The target was alpha-amylase from Aeromicrobium.

Target sequence: MTAPVGLTMTLASSTVAVTGTISDPEGFPLAGITVALFANGRDEGVRVDTTTTDDVGGYRFTRMHATVGDDYRVETTDPSGAHVFSQSIVTITSGPMTTHHRTIQVAGHIQGIVRAQDDSARVQSGTEVCVTATGEHAVQAVNVSARGRFRIGGLPAGEYAVTFHASNPKLADLPPTLVTVTAGRTTTIEDRALPTR

Starting minibinder sequence: DEDSKNRWDIFQSKNMMLMLHKSDKQAVVFKVDKKGKISIEEYKIKDEEDFLKLLKKHPDVKKLIKKFSDEDMQKLKNFLESKN

Predicted complex (target, then binder):
């Protein structure tokens, strides 16, 4: 809700807004993108607010206690995994609104199946496995589903080392699996089995 | 179990990750350096003092925690307060 006409105070130092659109590389707006705002745009990382882009890719942060010239960090995350994590700096301008638009890149995915090598039902049923994809510019991880399936999204194109970590201490980790990720594509790795120690 | 209480809680930034497994009281610190070298360190966290030792050894985990949402912080608190 906007302030009523006639009661609007131009508060040069008290309340500002950051607003913008999150789009894909072709300029189409992206709905459902998580946008998080952090004070002191450098690495200090105090979260100020979080919102989600609307049907036209728009987002807004209001009621900010900011001074002209202050830097904030804007982080975008696509919960679907279809677009790459992005971060940027927005500097607060004079006036009630600072506009900050972002284009985020199309992500690739890695998927596969992992199981215990000794397929006894007791060992397999008691094992929680985390799969990590580690690349030069991104680290992503997911829990493995009950059927041993995993799908890691949000990955910029590049080379990744895929590692598995089981909560069951009797299962050994595998050496890293090297995987090439391409934007907009899913790379499926061969089924893996975690050996017993 | 179906409510994911026995799964890994994963907290990540560009080049590092903290993974917490509540029921096993296990923490894993996963890092990638600028050259792509991976380091993985596992910790058994019996209490808050063990976690403080982890934070002393890994200042970048402190930075990650500063970025936690309220939900993330609640997951960490639940992990630290849980008992085997």
């Amino acid at each position: 809700m906007t302030a009523p006409v006639g009661l609007t105070m131009t508060l040069a130092s008290s309340t500002v807004a950051v607003t913008g659109t999150i789009s894909d590389p072709e300029g189409f707006p992206l709905a459902g993108i998580t946008v998080a705002l952090f004070a002191n745009g450098r690495d200090e990382g105090v979260r100020v607010d979080t919102t989600t882009t609307d049907d036209v890719g728009g987002y807004r942060f209001t009621r900010m206690h900011a001074t002209v010239g202050d830097d904030y960090r804007v982080e975008t995350t696509d919960p679907s995994g279809a677009h790459v994590f992005s971060q940027s700096i927005v500097t607060i301008t004079s006036g009630p609104m600072t506009t900050h638009h972002r284009t985020i890149q199309v992500a690739g995915h890695i998927q596969g199946i992992v199981r215990a090598q000794d397929d006894s039902a007791r060992v397999q049923s008691g094992t929680e496995v985390c799969v990590t994809a580690t690349g030069e510019h991104a680290v992503q991880a997911v829990n493995v589903s009950a059927r041993g399936r995993f799908r890691i999204g949000g990955l910029p194109a590049g080379e990744y080392a895929v590692t598995f970590h089981a909560s069951n201490p009797k299962l050994a980790d595998l050496p890293p699996t090297l995987v090439t990720v391409t934007a907009g594509r899913t790379t499926t790795i061969e089924d893996r089995a975690l050996p017993t120690r | 179990d179906e409510d994911s209480k026995n799964r890994w809680d994963i907290f990540q930034s560009k080049n590092m990750m903290l993974m917490l497994h509540k029921s096993d009281k296990q923490a894993v610190v996963f890092k990638v350096d600028k050259k792509g070298k991976i380091s993985i360190e596992e910790y058994k966290i019996k209490d808050e003092e063990d976690f403080l030792k982890l934070l002393k050894k890994h200042p970048d985990v402190k930075k990650l925690i500063k970025k936690f949402s309220d939900e993330d912080m609640q997951k960490l608190k639940n992990f630290l307060e849980s008992k085997n």

All structures were computed rather than measured, so every effect on binding is a prediction.

## Variant 1: K66H

K66H was predicted to be harmless. Lys66, in the binder's third helix, only grazed the target's Gly45 and Val46, and histidine added just a marginal contact with Arg47. The starting design remained the template.

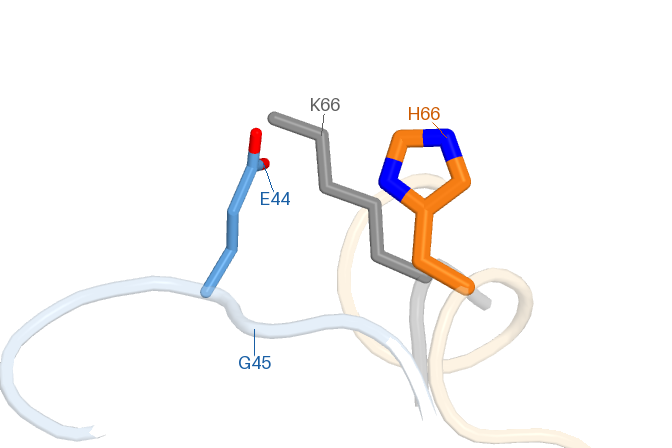
K66H near the target's Glu44 and Gly45, with the old side chain in gray, the new one in orange and target residues in blue. Only one of the repeated predictions is pictured each time, with dashes for its possible hydrogen bonds; a bond that most other predictions lack is treated as absent in the text.

## Variant 2: Q26H

Q26H left the modelled interaction about as strong as the template's and was not kept. From the binder's third strand, glutamine and histidine alike only brushed the target's Ser167.

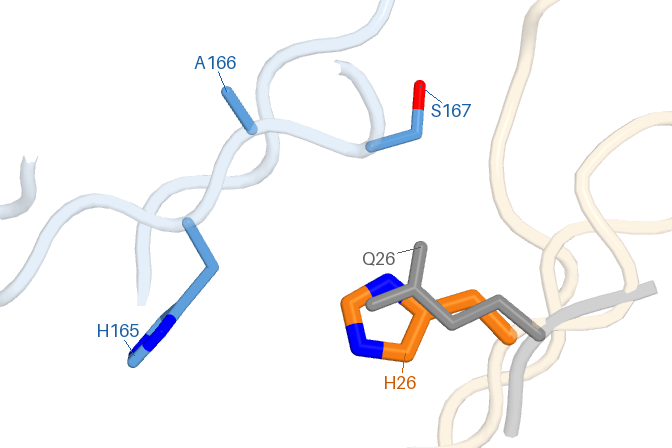
Q26H beside the target's His165, Ala166 and Ser167.

## Variant 3: I10R

I10R was predicted to be harmful and was dropped. Ile10, in the binder's first strand, had packed against the target's Cys130, Ala141 and Val142. A long, charged arginine probably suited this nonpolar patch poorly, although the variant could not be placed reliably enough to show its contacts.

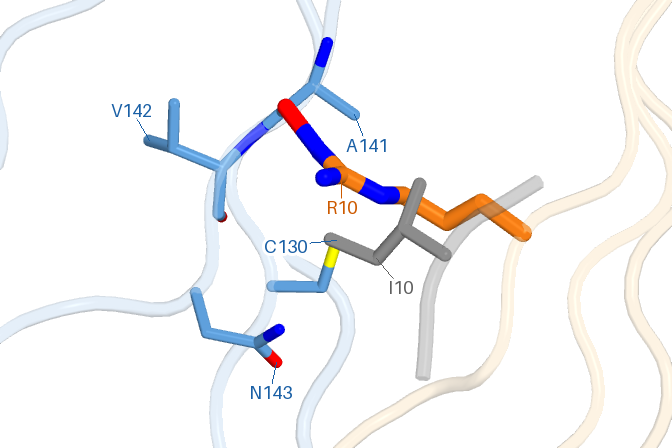
I10R with the target's Cys130, Ala141, Val142 and Asn143.

## Variant 4: R7P/I38V

R7P/I38V was inferior to the template by the score and was set aside. The binder's loop residue Arg7 had rested against the target's Asn143, and Ile38, in its fourth strand, against the target's Thr134. Proline restricts the backbone and valine shortens the side chain, so either could have contributed. The variant's binding pose was uncertain.

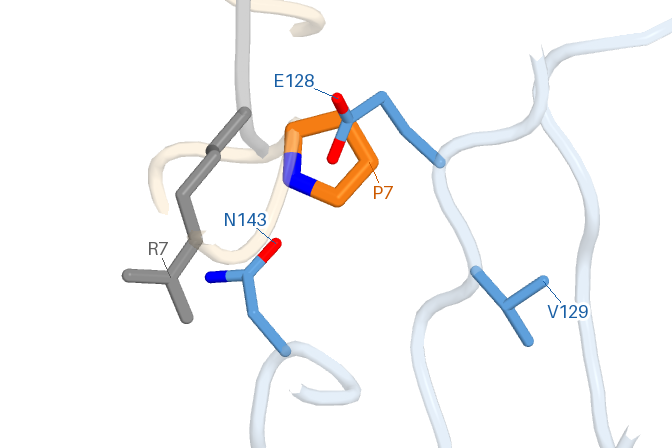
R7P, laid onto the earlier design's pose, near the target's Glu128, Val129 and Asn143.

## Variant 5: K67N

K67N was predicted to be tolerated, and the template stayed unchanged. Lys67, in the binder's third helix, had packed against the target's Phe38, formed a salt bridge with Glu75 and hydrogen-bonded through its backbone to Arg47. Asparagine made only glancing contacts in this area. The contacts did not explain why that loss cost so little.

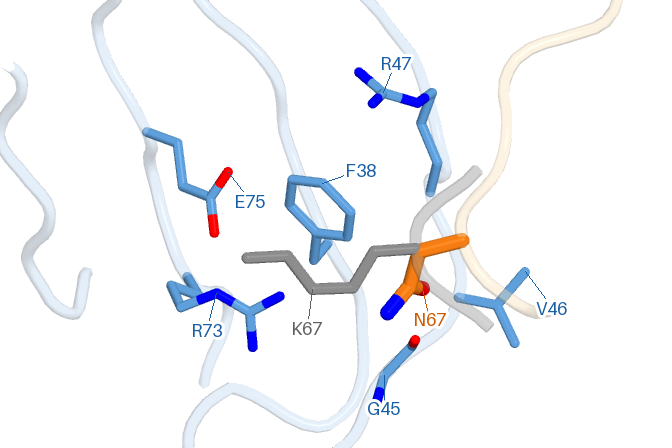
K67N among target residues including Phe38, Arg47 and Glu75.

## Variant 6: Q26M

Q26M was about level with the template by the score and was not adopted. The binder's Gln26 had only skimmed the target's Ser167, so little seemed lost when methionine made no consistent contact at all.

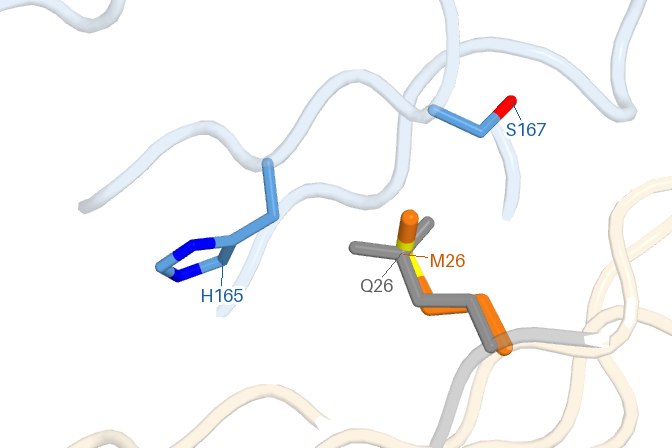
Q26M near the target's His165 and Ser167.

## Variant 7: K14L

With K14L, the strength of the modelled interaction hardly changed. The binder's loop residue Lys14 had lightly touched the target's His137, Ala138 and Val139. Leucine packed against the target's Phe85 and formed a backbone-to-backbone hydrogen bond with Val139. These extra contacts brought no clear predicted benefit, and the mutation was not kept.

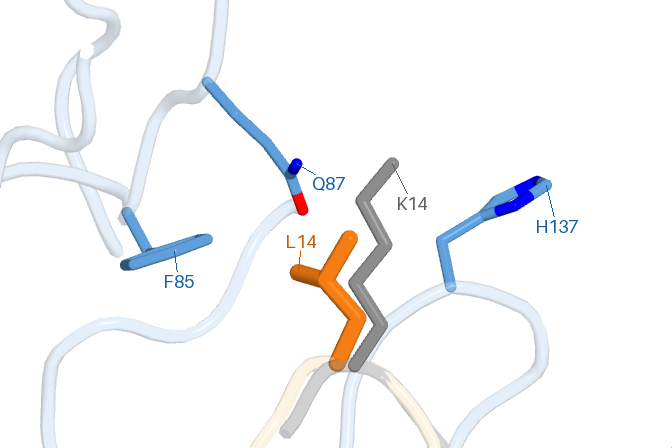
K14L with the target's Phe85, Gln87 and His137.

## Variant 8: W8S/M17Y

W8S/M17Y weakened the modelled interaction and was discarded. Trp8, in a binder loop, had packed against the target's Cys130 and Ser167 and made a backbone hydrogen bond to Asn143. Met17, in the binder's second strand, had lain against the target's Thr132, Val139 and Ala141. Serine removed a broad aromatic surface, while tyrosine added rigid bulk. With two mutations and no dependable pose, neither could be singled out.

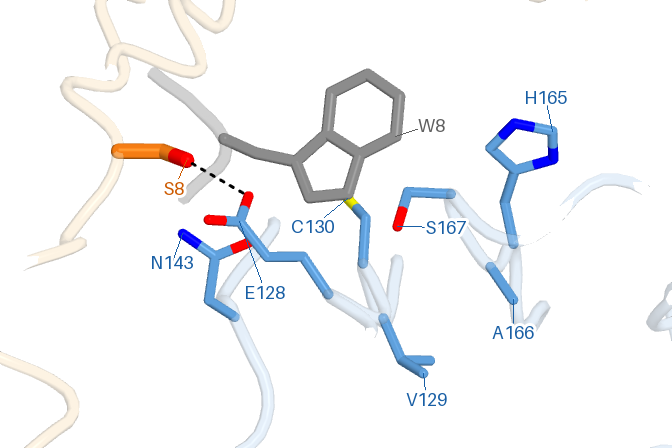
W8S among target residues including Cys130, Asn143 and Ser167.

## Variant 9: D24T

D24T was predicted to be helpful, and this variant became the template. The binder's loop residue Asp24 had packed against the target's Ser167, which threonine only grazed. Elsewhere, the binder's Trp8 gained packing with the target's Val129, and its Glu42 no longer sat close to the like-charged target Asp173, although its Val32 lost packing with the target's Val139. The benefit may therefore have been indirect, through a better seated tryptophan and less charge repulsion.

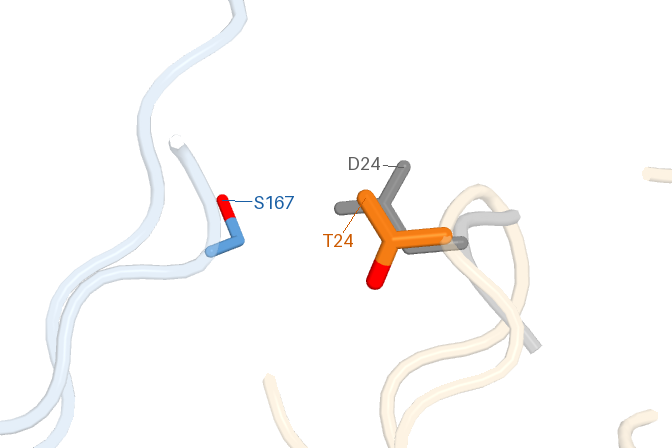
D24T beside the target's Ser167.

## Variant 10: M19N

M19N was inferior to the new template by the score and was dropped. Met19, in the binder's second strand, had packed against the target's Cys130 and His165. The shorter, polar asparagine scarcely reached Cys130, and the binder's Trp8 lost its packing with the target's Val129. Methionine's nonpolar length probably helped fill this part of the interface.

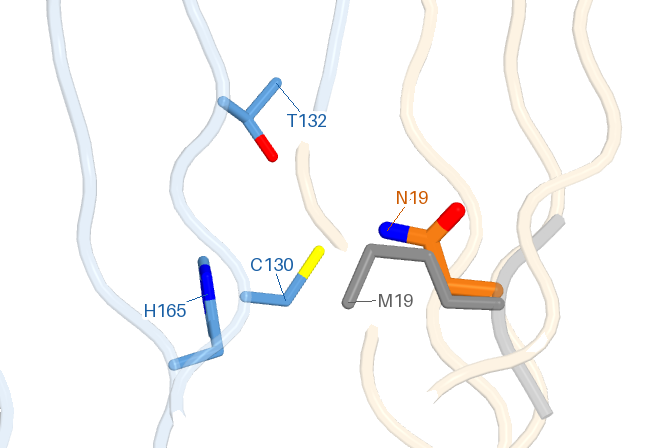
M19N with the target's Cys130, Thr132 and His165.

## Variant 11: W8P

W8P was predicted to be severely damaging and was rejected. In the template, the binder's Trp8 packed against the target's Glu128, Val129, Cys130, His165 and Ser167. It also hydrogen-bonded to the backbone of Glu128 and, through its own backbone, to Asn143. Proline has neither the large indole ring nor a backbone NH, so it probably could not sustain this network. No reliable pose emerged for the variant.

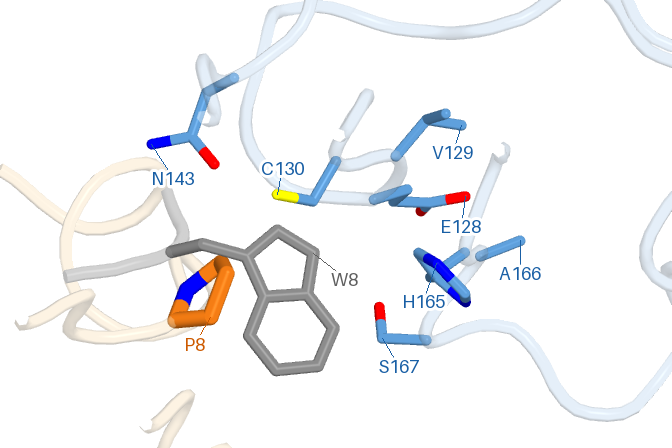
W8P among target residues including Glu128, Cys130, Asn143 and His165.

## Variant 12: K67R

The modelled interaction got stronger with K67R, which joined D24T in the template. Like lysine, the binder's Arg67 packed against the target's Phe38, formed a salt bridge with Glu75 and made a backbone hydrogen bond to Arg47. However, lysine's close approach to the positively charged target Arg73 was gone, and the binder's Glu42 gained a hydrogen bond to the target's His165. Either difference could have contributed.

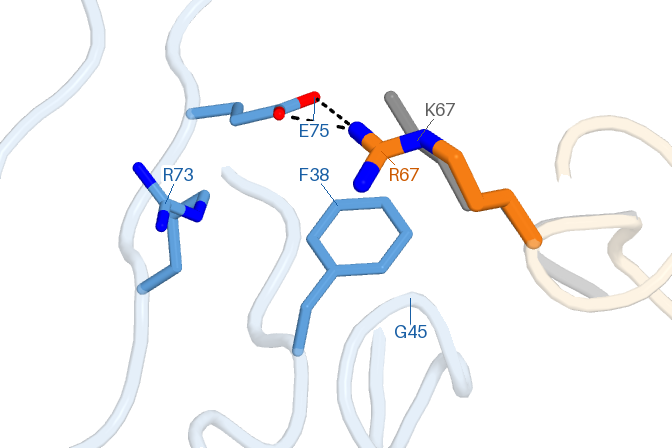
K67R with the target's Phe38, Gly45, Arg73 and Glu75.

## Variant 13: S69L

S69L was predicted to be harmless but was not carried forward. Serine and leucine at this binder loop position both lay against the target's Arg47. Hydrogen bonds from the binder's Gln12 to the target's Gln140, and from the binder's Arg67 backbone to the target's Arg47, were lost without an evident penalty.

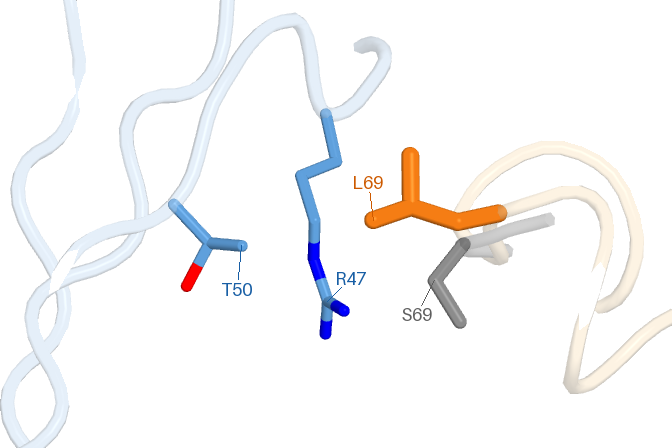
S69L near the target's Arg47 and Thr50.

## Variant 14: M17R

M17R made the modelled interaction much weaker and was discarded. The binder's Met17 had packed against the target's Thr132, Val139 and Ala141. Arginine exchanged the Thr132 contact for Gln140 and hydrogen-bonded to the Val139 backbone, while the binder's Gln12 lost its own bond to that backbone. A large, charged group was probably costly to accommodate on this mostly nonpolar surface, and it may have displaced Gln12.

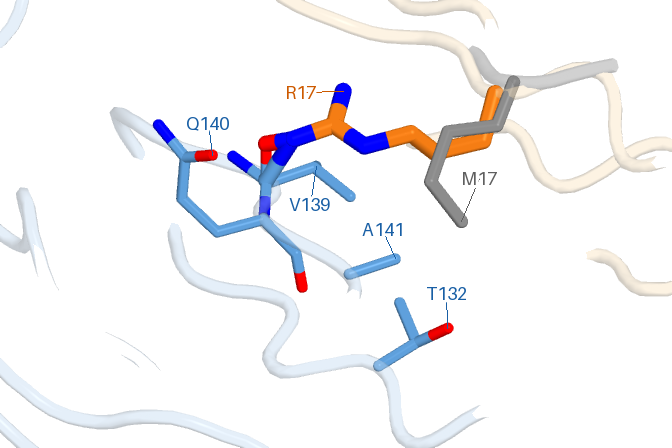
M17R with the target's Thr132, Val139, Gln140 and Ala141.

## Variant 15: E42D/R67K

E42D/R67K was predicted to be tolerated, leaving the template as it was. In the binder's fourth strand, Asp42 kept glutamate's hydrogen bond to the target's His165 and also packed against it. The binder's Lys67 retained arginine's contacts with the target's Phe38, Arg47 and Glu75. Since K67R alone had been favored, E42D may have offset its reversal, but E42D was not tested separately.

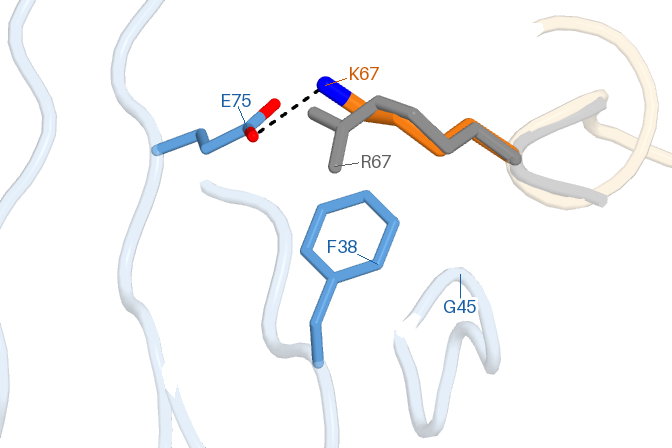
R67K with the target's Phe38, Gly45 and Glu75.

## Variant 16: M17A/F30V

M17A/F30V was predicted to be highly advantageous, and both mutations entered the template. The binder's Met17 and its third-strand Phe30 had both packed against the target's Thr132 and Val139, with Met17 also reaching Ala141. Ala17 only brushed the target's Val139 and Ala141, while Val30 sat against its Thr132 and Thr134.

The binder's Gln12 switched its hydrogen bond from the backbone of the target's Val139 to that of Ala141. The binder's Lys14 gained packing with the target's Phe85 and a backbone-to-backbone hydrogen bond with Val139. Meanwhile, the binder's Trp8 and Ile10 lost packing with the target's His165 and Cys130, respectively. Smaller side chains may have let the binder's strands settle closer to the target's, although neither mutation could be credited alone.

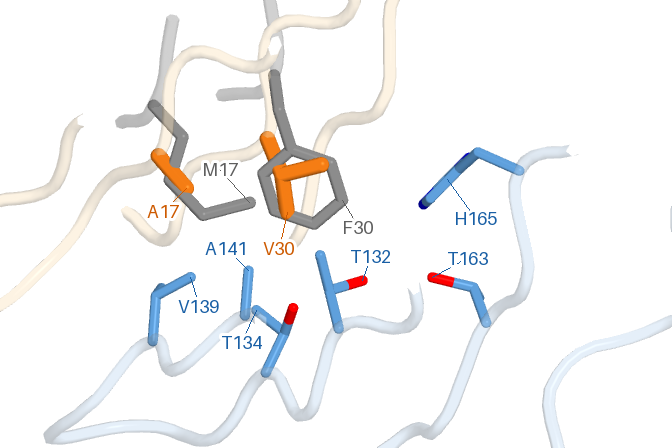
M17A/F30V among target residues including Thr132, Thr134, Val139 and Ala141.

## Final design

The best design carried M17A/D24T/F30V/K67R. It was far superior to the starting design by the score, and its interface was predicted with confidence.

Final sequence: DEDSKNRWDIFQSKNMALMLHKSTKQAVVVKVDKKGKISIEEYKIKDEEDFLKLLKKHPDVKKLIKRFSDEDMQKLKNFLESKN

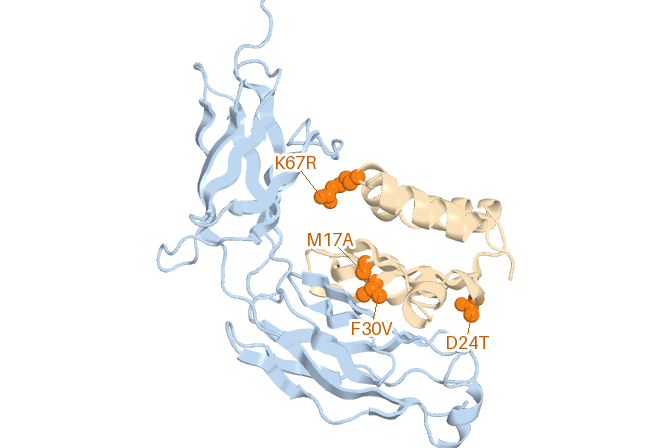
The whole final complex, with the target in pale blue, the binder in pale orange and side chains that differ from the start as orange spheres.

## What the target wanted from a binder

The predictions favored nonpolar packing on the target's strands around Cys130 and Ala141. On the binder, this meant a large aromatic tryptophan at position 8, a branched aliphatic isoleucine at 10 and a long methionine at 19. Small nonpolar residues were favored as a pair at 17 and 30, accompanied by hydrogen bonds from the binder's Gln12 and Lys14 to the target's backbone.

Threonine was preferred to aspartate at binder position 24. Arginine was favored at 67, facing the target's Phe38 and Glu75, although a salt bridge there did not appear essential. Binder positions 14, 26, 66 and 69 tolerated the substitutions tried. The predictions argued against arginine at 10 or 17, asparagine at 19 and proline at 8, and against the combinations R7P/I38V and W8S/M17Y.